# Shaping a nanobody against a bacterial dodecin domain

The target, a bacterial dodecin domain-containing protein, has this sequence: MTIARVTEISATSPDSFDDAAKQGIERASKTLRGIKSAWIKDQNVMVEDGKITEFKVNLSVTFVLDD

The starting binder is a 123-residue nanobody: QVQLVETGGGLVQAGGSLRLSCAASGSISSIKSMGWFRQAPGKEREFVATIELKYGDTYYADSVKGRFTISRDNGKNMVYLQMHSLKPEDTAIYYCAALDFVIYNFEDEDAYWGQGTQVTVSS

Predicted complex (target, then binder):
Amino acid sequence: MTIARVTEISATSPDSFDDAAKQGIERASKTLRGIKSAWIKDQNVMVEDGKITEFKVNLSVTFVLDD
Amino acid sequence: QVQLVETGGGLVQAGGSLRLSCAASGSISSIKSMGWFRQAPGKEREFVATIELKYGDTYYADSVKGRFTISRDNGKNMVYLQMHSLKPEDTAIYYCAALDFVIYNFEDEDAYWGQGTQVTVSS
């Protein structure tokens, strides 16, 4: 029986939400085996002097345990 | 190399309060999150709370929501766990952990760990 588990991660990028998600999943894959999908829980931007300085995503990551 | 030192553990009556502190030193520039785990006798270590150091976002285990508060200092080298309404089931060794990314509710083998501080809640 395969059981899927969910955990949450957070990642940022100065470039875009897409890059933040990509880098977040790449880092998480070193810790979590069997990542199947991630749900974008929310997106935030950081703003200084009227300019976006950083893109932040919170991801709900689904991974499987194969035992 | 990061070193973590926990303080603030002790014996407290049920319903009481304690504040745990975790001091980080060493090569801390790469650390993006810090948090607390706990291990009760005969049980696996479990997640308690995490704080993202740059922006201060927090995440809590369901069992401690509304009772525990994680926070950080301005220098981002001290993390605190303020515990209220303590219960006997909160009795455990509390460990501070530090990571180079932000993951909630998961124990990372590559985390830096402190030595732990004992919290005992008597009935």

The site spans the target's strands, including R5, T7 to S10, M46, E54, K56, N58 and F63, and a helix bearing R27, A28 and T31, followed by loop residues L32 and R33. The nanobody's CDR3 pairs its backbone with target E8 and S10 and also reaches the helix, while CDR2 meets target E8, M46, E54 and K56. Numbering is sequential along each chain, not by an antibody scheme.

All structures here are computer models, and the binding effects are predicted from them, not measured. Each mutant is built on and compared with the template, the best design so far.

## CDR3 and its CDR2 neighbours

What does I103E do to affinity for the target? It lowers the predicted affinity. In CDR3, I103 rests against target T7, I9 and L32. Glutamate keeps the first two and hydrogen-bonds to T7, but loses L32. Binder F106 also leaves target T31 and L32, and binder Y104 loses its backbone hydrogen bond to T7. Binder E107 gains a salt bridge with target R5 and contacts with T7 and F63, apparently too little compensation in this setting.

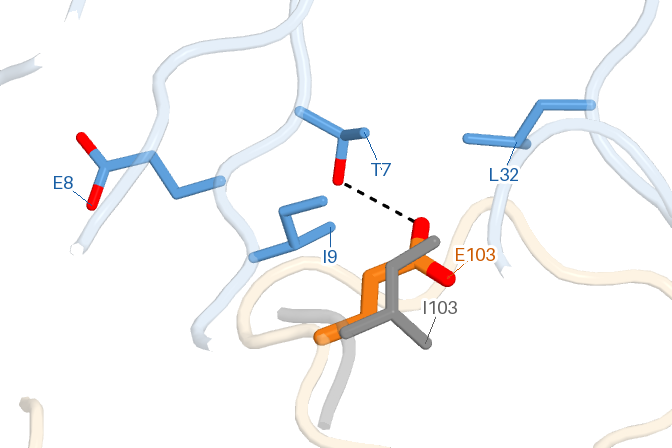
Binder mutation I103E beside target T7, E8, I9 and L32, with the old side chain gray, the new one orange and target residues blue. Dashes in these pictures mark polar contacts in a single prediction; the text goes by what most predictions agree on, which may be fewer bonds.

Does K54Y/D100S/N105S weaken binding? Yes, greatly, according to the prediction. In the template, K54 in CDR2 forms a salt bridge with target E54, D100 in CDR3 forms another with target R27, and N105 only grazes target T7. The mutant cannot be placed reliably. Removing both charge pairs is a plausible cause, though no single mutation can be blamed.

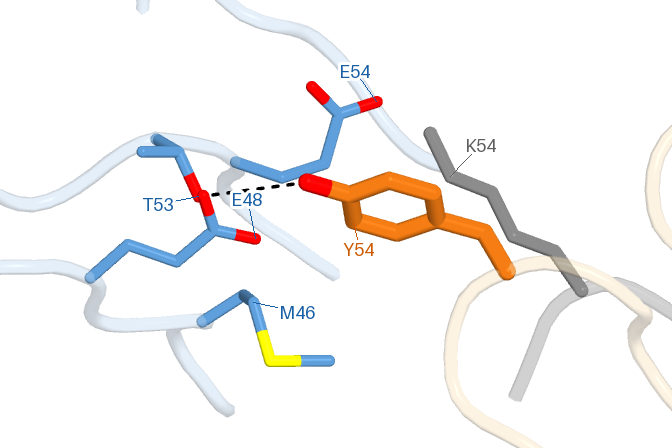
Binder mutation K54Y with target M46, E48, T53 and E54.

## The side facing the helix

Will F101Y let the binder engage the target more strongly? No, it is predicted to bind about as strongly. F101 in CDR3 lies against target R27 and A28, while tyrosine keeps only R27. The shared aromatic ring probably preserves what matters, with the hydroxyl adding no evident benefit. The template keeps F101.

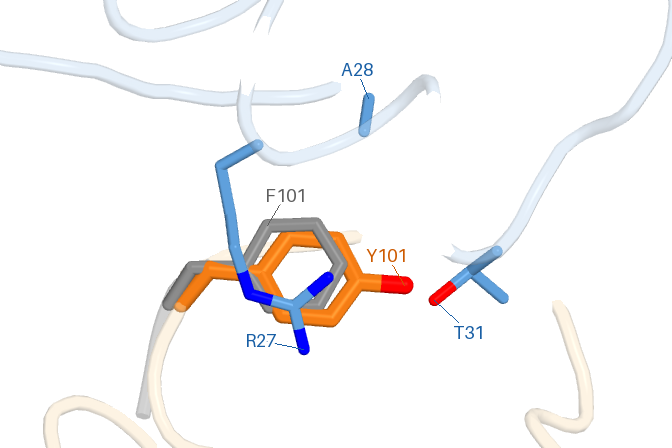
Binder mutation F101Y with target R27, A28 and T31.

Could you say whether D108S is likely to hurt the interaction? No, it should actually help, by the prediction. D108 in CDR3 touches and hydrogen-bonds to target T31, which the smaller serine merely brushes. Binder D110 now makes a hydrogen bond to T31 and a salt bridge with target R27. A small, neutral residue at 108 may let this nearby acid settle against the helix. D108S joins the template.

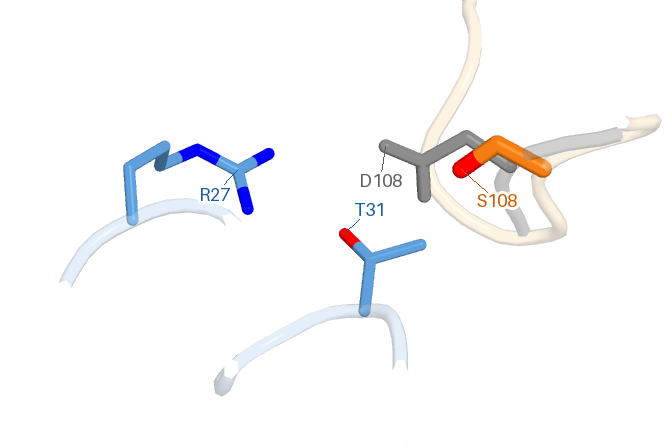
Binder mutation D108S with target R27 and T31.

What does D100E do to affinity? Predicted affinity falls. Glutamate has the same charge as aspartate, yet the salt bridge with target R27 disappears and no stable contact replaces it. Binder F101 also trades target T31, which it touches in this template, for I9. The extra methylene seems to misplace the carboxylate, so charge alone is not enough.

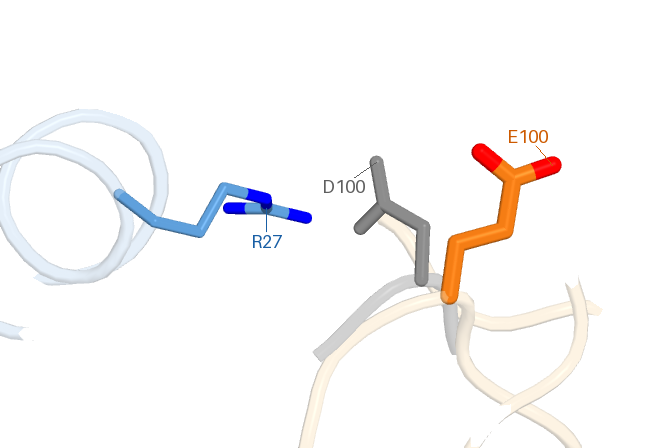
Binder mutation D100E with target R27.

## Along CDR3, between strand and helix

Does V102L weaken binding? Yes, the predicted loss is large. Valine and leucine both touch target S10 and pair with it backbone to backbone, so the contacts do not explain the result. One possibility is that valine, branched close to the backbone, better supports the extended shape that strand pairing needs.

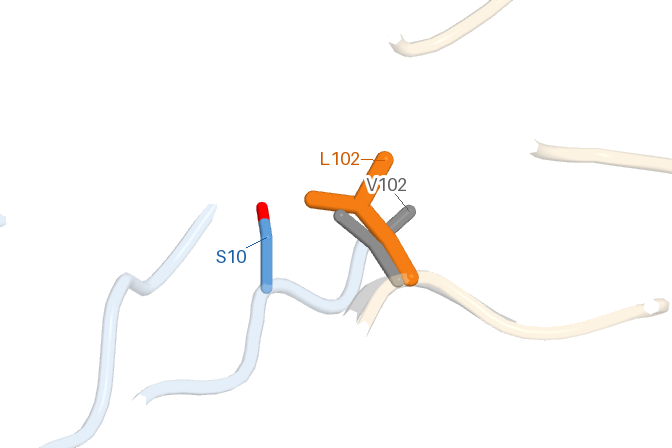
Binder mutation V102L with target S10.

Will E109D let the binder engage the target more strongly? No, modelled binding stays about the same. Neither acid makes a lasting target contact here, so shortening the side chain probably disturbs little. E109 stays in the template.

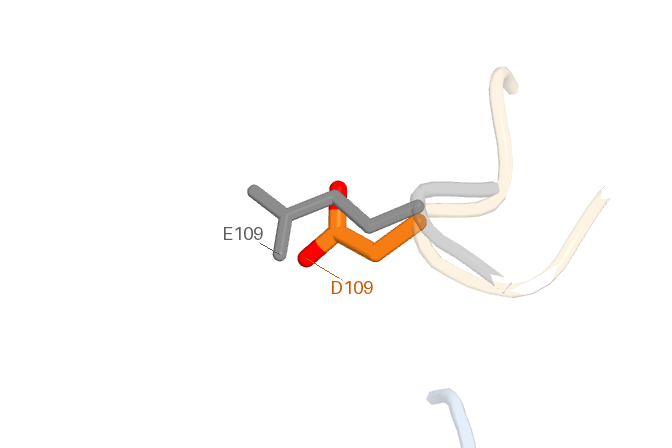
Binder mutation E109D, with no target residue close enough to draw.

Is D100W likely to hurt the interaction? Yes, it is predicted to hurt badly. A bulky, neutral indole replaces the carboxylate paired with target R27, and no dependable binding pose emerges. Tryptophan can stack against arginine in other settings, but this spot appears to want a short acid.

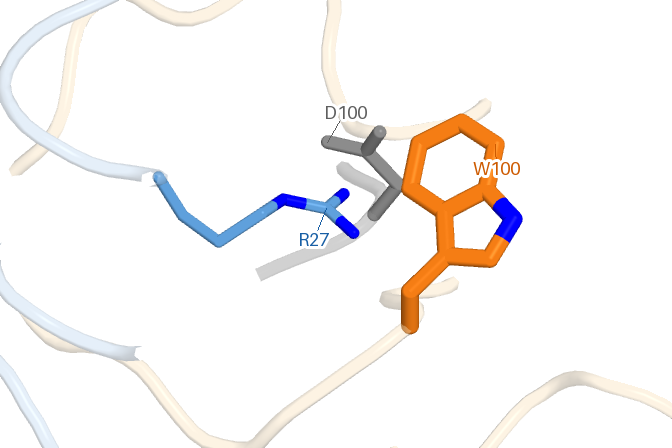
Binder mutation D100W with target R27.

What does K54Y/D100Y/N105S do to affinity? It sharply lowers the predicted affinity. The mutations remove the partners of target E54 and R27, and shorten N105, which only skims target R5 and T7. The model finds no convincing placement. Tyrosine at 100 does not rescue this combination, though the separate effects remain unknown.

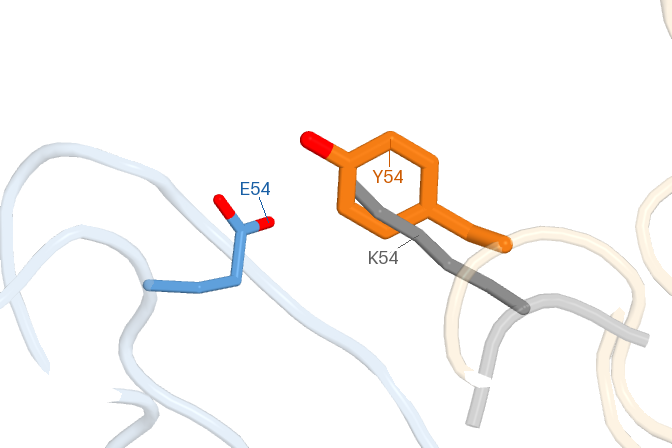
Binder mutation K54Y with target E54.

Does F101I weaken binding? Yes, by a wide margin in the prediction. F101 covers target R27, A28 and T31, whereas isoleucine reaches only R27 and A28. Since tyrosine is tolerated despite its own reduced contacts, the flat aromatic ring probably matters more than hydrophobicity or any one contact.

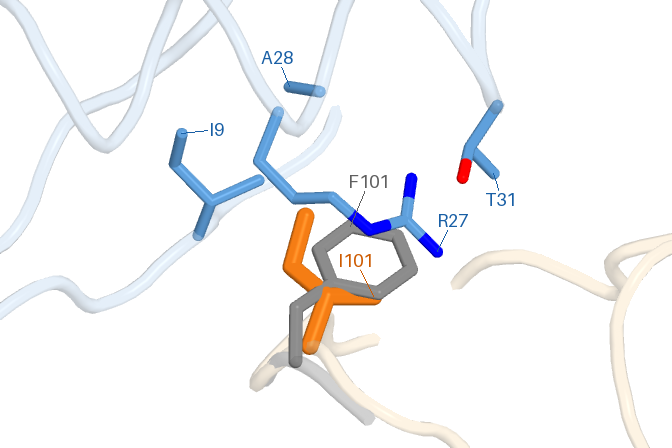
Binder mutation F101I with target I9, R27, A28 and T31.

Will D110Y let the binder engage the target more strongly? No, it is expected to bind far less strongly. D110 forms a salt bridge with target R27 and both touches and hydrogen-bonds to T31, while tyrosine holds on to neither. Binder E109 takes up the T31 contacts and binder F101 shifts from T31 to I9, but the lost charge pair is not replaced. This suggests that the second acid at R27 is valuable.

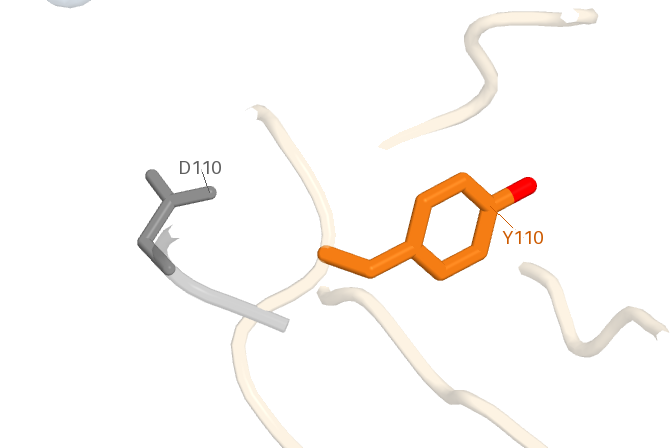
Binder mutation D110Y, with the old binder laid onto the new pose and no target residue close enough to draw.

Could you say whether F106G is likely to hurt the interaction? Yes, the prediction is a severe loss. F106 nestles against target T31, L32 and F63, whereas glycine barely reaches V6 and T7. Binder F101 loses T31, and binder I103 loses L32. New hydrogen bonds, from binder Y59 to target K56 and binder N105 to target E8, do not make up for it, nor does binder Y104 touching I9. Glycine likely both uncovers a hydrophobic patch and loosens the loop.

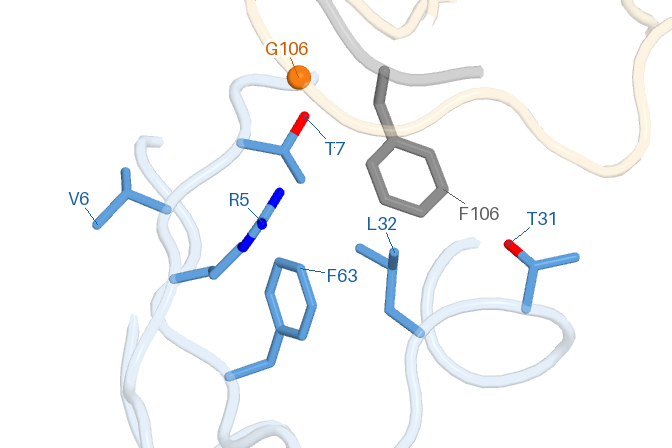
Binder mutation F106G with target R5, V6, T7, T31, L32 and F63.

## The target's strands and the helix beside them

What does D57Q/I103E/N105Q do to affinity? It raises the predicted affinity. In CDR2, Q57 exchanges a salt bridge with target K56 for hydrogen bonds to K56 and N58, and binder E52 takes over the salt bridge. In CDR3, E103 again gives up target L32 and hydrogen-bonds to T7. Where N105 hardly touched the target, the longer Q105 lies along T7 and E8, hydrogen-bonding to T7 and the E8 backbone.

Binder Y104 gains contact with target I9 and a hydrogen bond to S10, but loses its backbone bond to T7. Binder F101 leaves target T31 and binder F106 leaves L32. The richer polar network may outweigh these losses. I103E was unfavorable alone in the starting design, so context appears to matter, but no one mutation can claim the gain. All three enter the template.

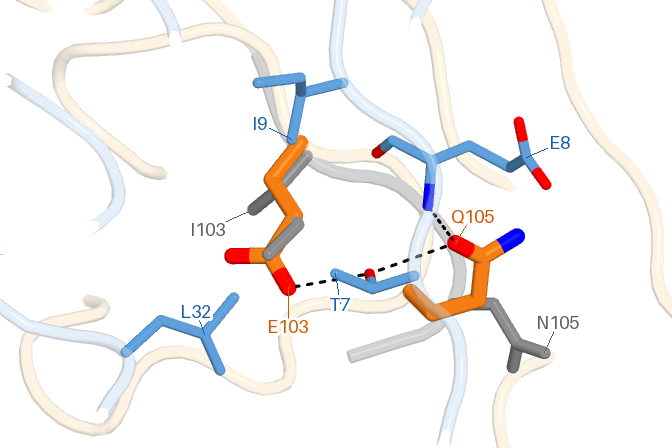
Binder mutations I103E and N105Q with target T7, E8, I9 and L32.

Does S108I weaken binding? Yes, predicted binding is much weaker. In this template S108 touches and hydrogen-bonds to target T31. Isoleucine keeps the touch but cannot make the side-chain bond. With serine also preferred over aspartate, the position seems to suit a small, neutral, polar residue.

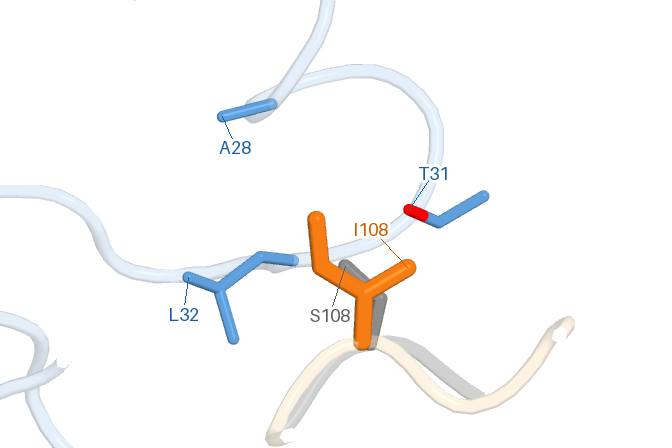
Binder mutation S108I with target A28, T31 and L32.

Will E103S let the binder engage the target more strongly? No, far less strongly in the model. E103 hydrogen-bonds to target T7 and rests against T7 and I9, while the serine mutant has no trustworthy pose. Both isoleucine and glutamate span those two residues, so serine may simply be too short.

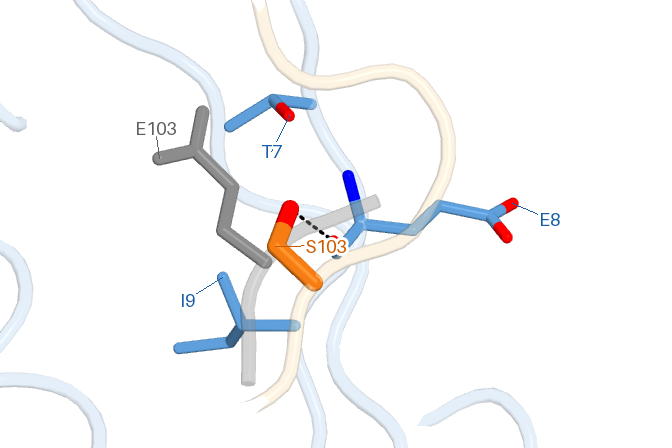
Binder mutation E103S with target T7, E8 and I9.

Is Y59M likely to hurt the interaction? No, it is predicted to help. Y59 in CDR2 leans on target E8 and hydrogen-bonds to it. Methionine keeps only the nonpolar contact, and binder Y104 loses some contact with target S10. These losses do not explain the gain, although a flexible side chain might fit more comfortably beside E8. Y59M is carried into the template.

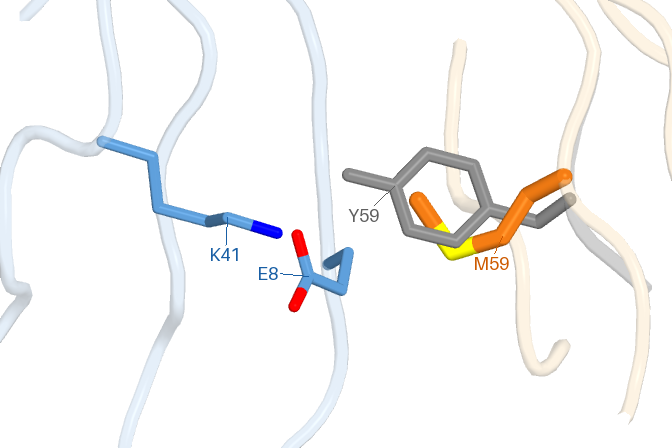
Binder mutation Y59M with target E8 and K41.

What does D100L do to affinity? Predicted affinity drops steeply. Leucine resembles aspartate in shape but cannot form the salt bridge with target R27, and the mutant's placement becomes uncertain. Together with the glutamate result, this points to a need for both the right charge and the right length.

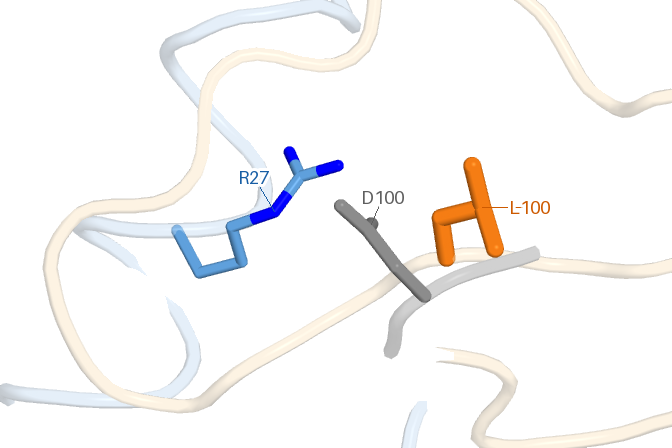
Binder mutation D100L with target R27, the mutant laid onto the earlier design's pose.

Does Y104S weaken binding? Yes, the predicted loss is heavy. Y104 pairs its backbone with target E8, covers E8 and I9, and hydrogen-bonds to S10. Serine could in principle keep the backbone pairing, yet no reliable pose is found. The large ring probably helps hold CDR3 against the strand.

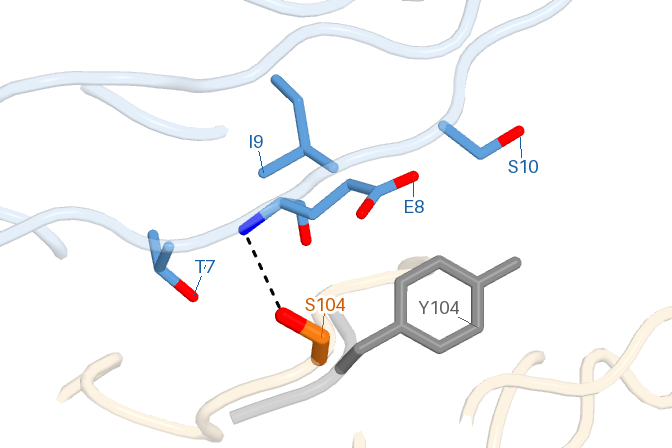
Binder mutation Y104S with target T7, E8, I9 and S10.

## What this target wants

The best design carries D57Q/Y59M/I103E/N105Q/D108S. It has a confidently modelled interface and is predicted to bind far better than the start.

Its sequence is: QVQLVETGGGLVQAGGSLRLSCAASGSISSIKSMGWFRQAPGKEREFVATIELKYGQTMYADSVKGRFTISRDNGKNMVYLQMHSLKPEDTAIYYCAALDFVEYQFESEDAYWGQGTQVTVSS

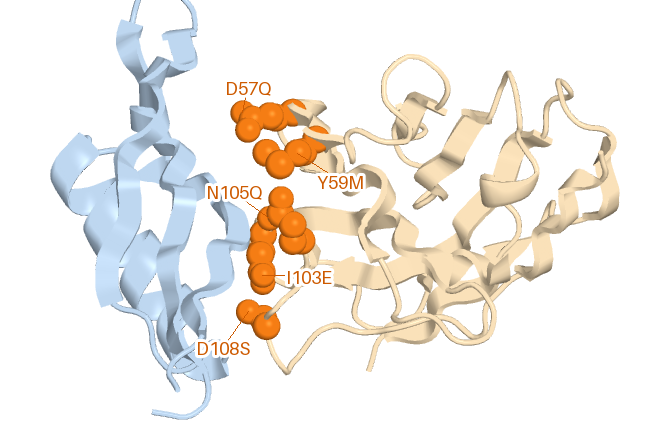
The whole final complex, with the target pale blue, the binder pale orange and the side chains that differ from the start as orange spheres.

Along the target's strand from T7 to S10, the predictions favor backbone pairing through binder V102 and Y104, with valine preferred to leucine and tyrosine to serine. Position 103 needs enough length to reach target T7 and I9, and glutamate is favored there only in the company of Q57 and Q105.

At the helix, they favor aspartates at binder 100 and 110 to meet target R27, an aromatic ring at 101, and a small serine at 108 beside target T31. Binder F106 is worth keeping, as glycine fared poorly in an earlier template, though it is not among the final design's main contacts. At the margins, the final model pairs binder E107 with target R5 and binder E109 with target R33.

In CDR2, the favored design places M59 against target E8, E52 and Q57 at target K56, Y55 against target M46, and K54 opposite target E54, although K54 is never tested alone.

The predictions argue against lengthening or neutralizing binder D100, replacing D110 with tyrosine, adding hydrophobic bulk at 108, or stripping away the rings at 101, 104 and 106. Even conservative swaps such as D100E and V102L can be costly, so shape deserves as much care as charge.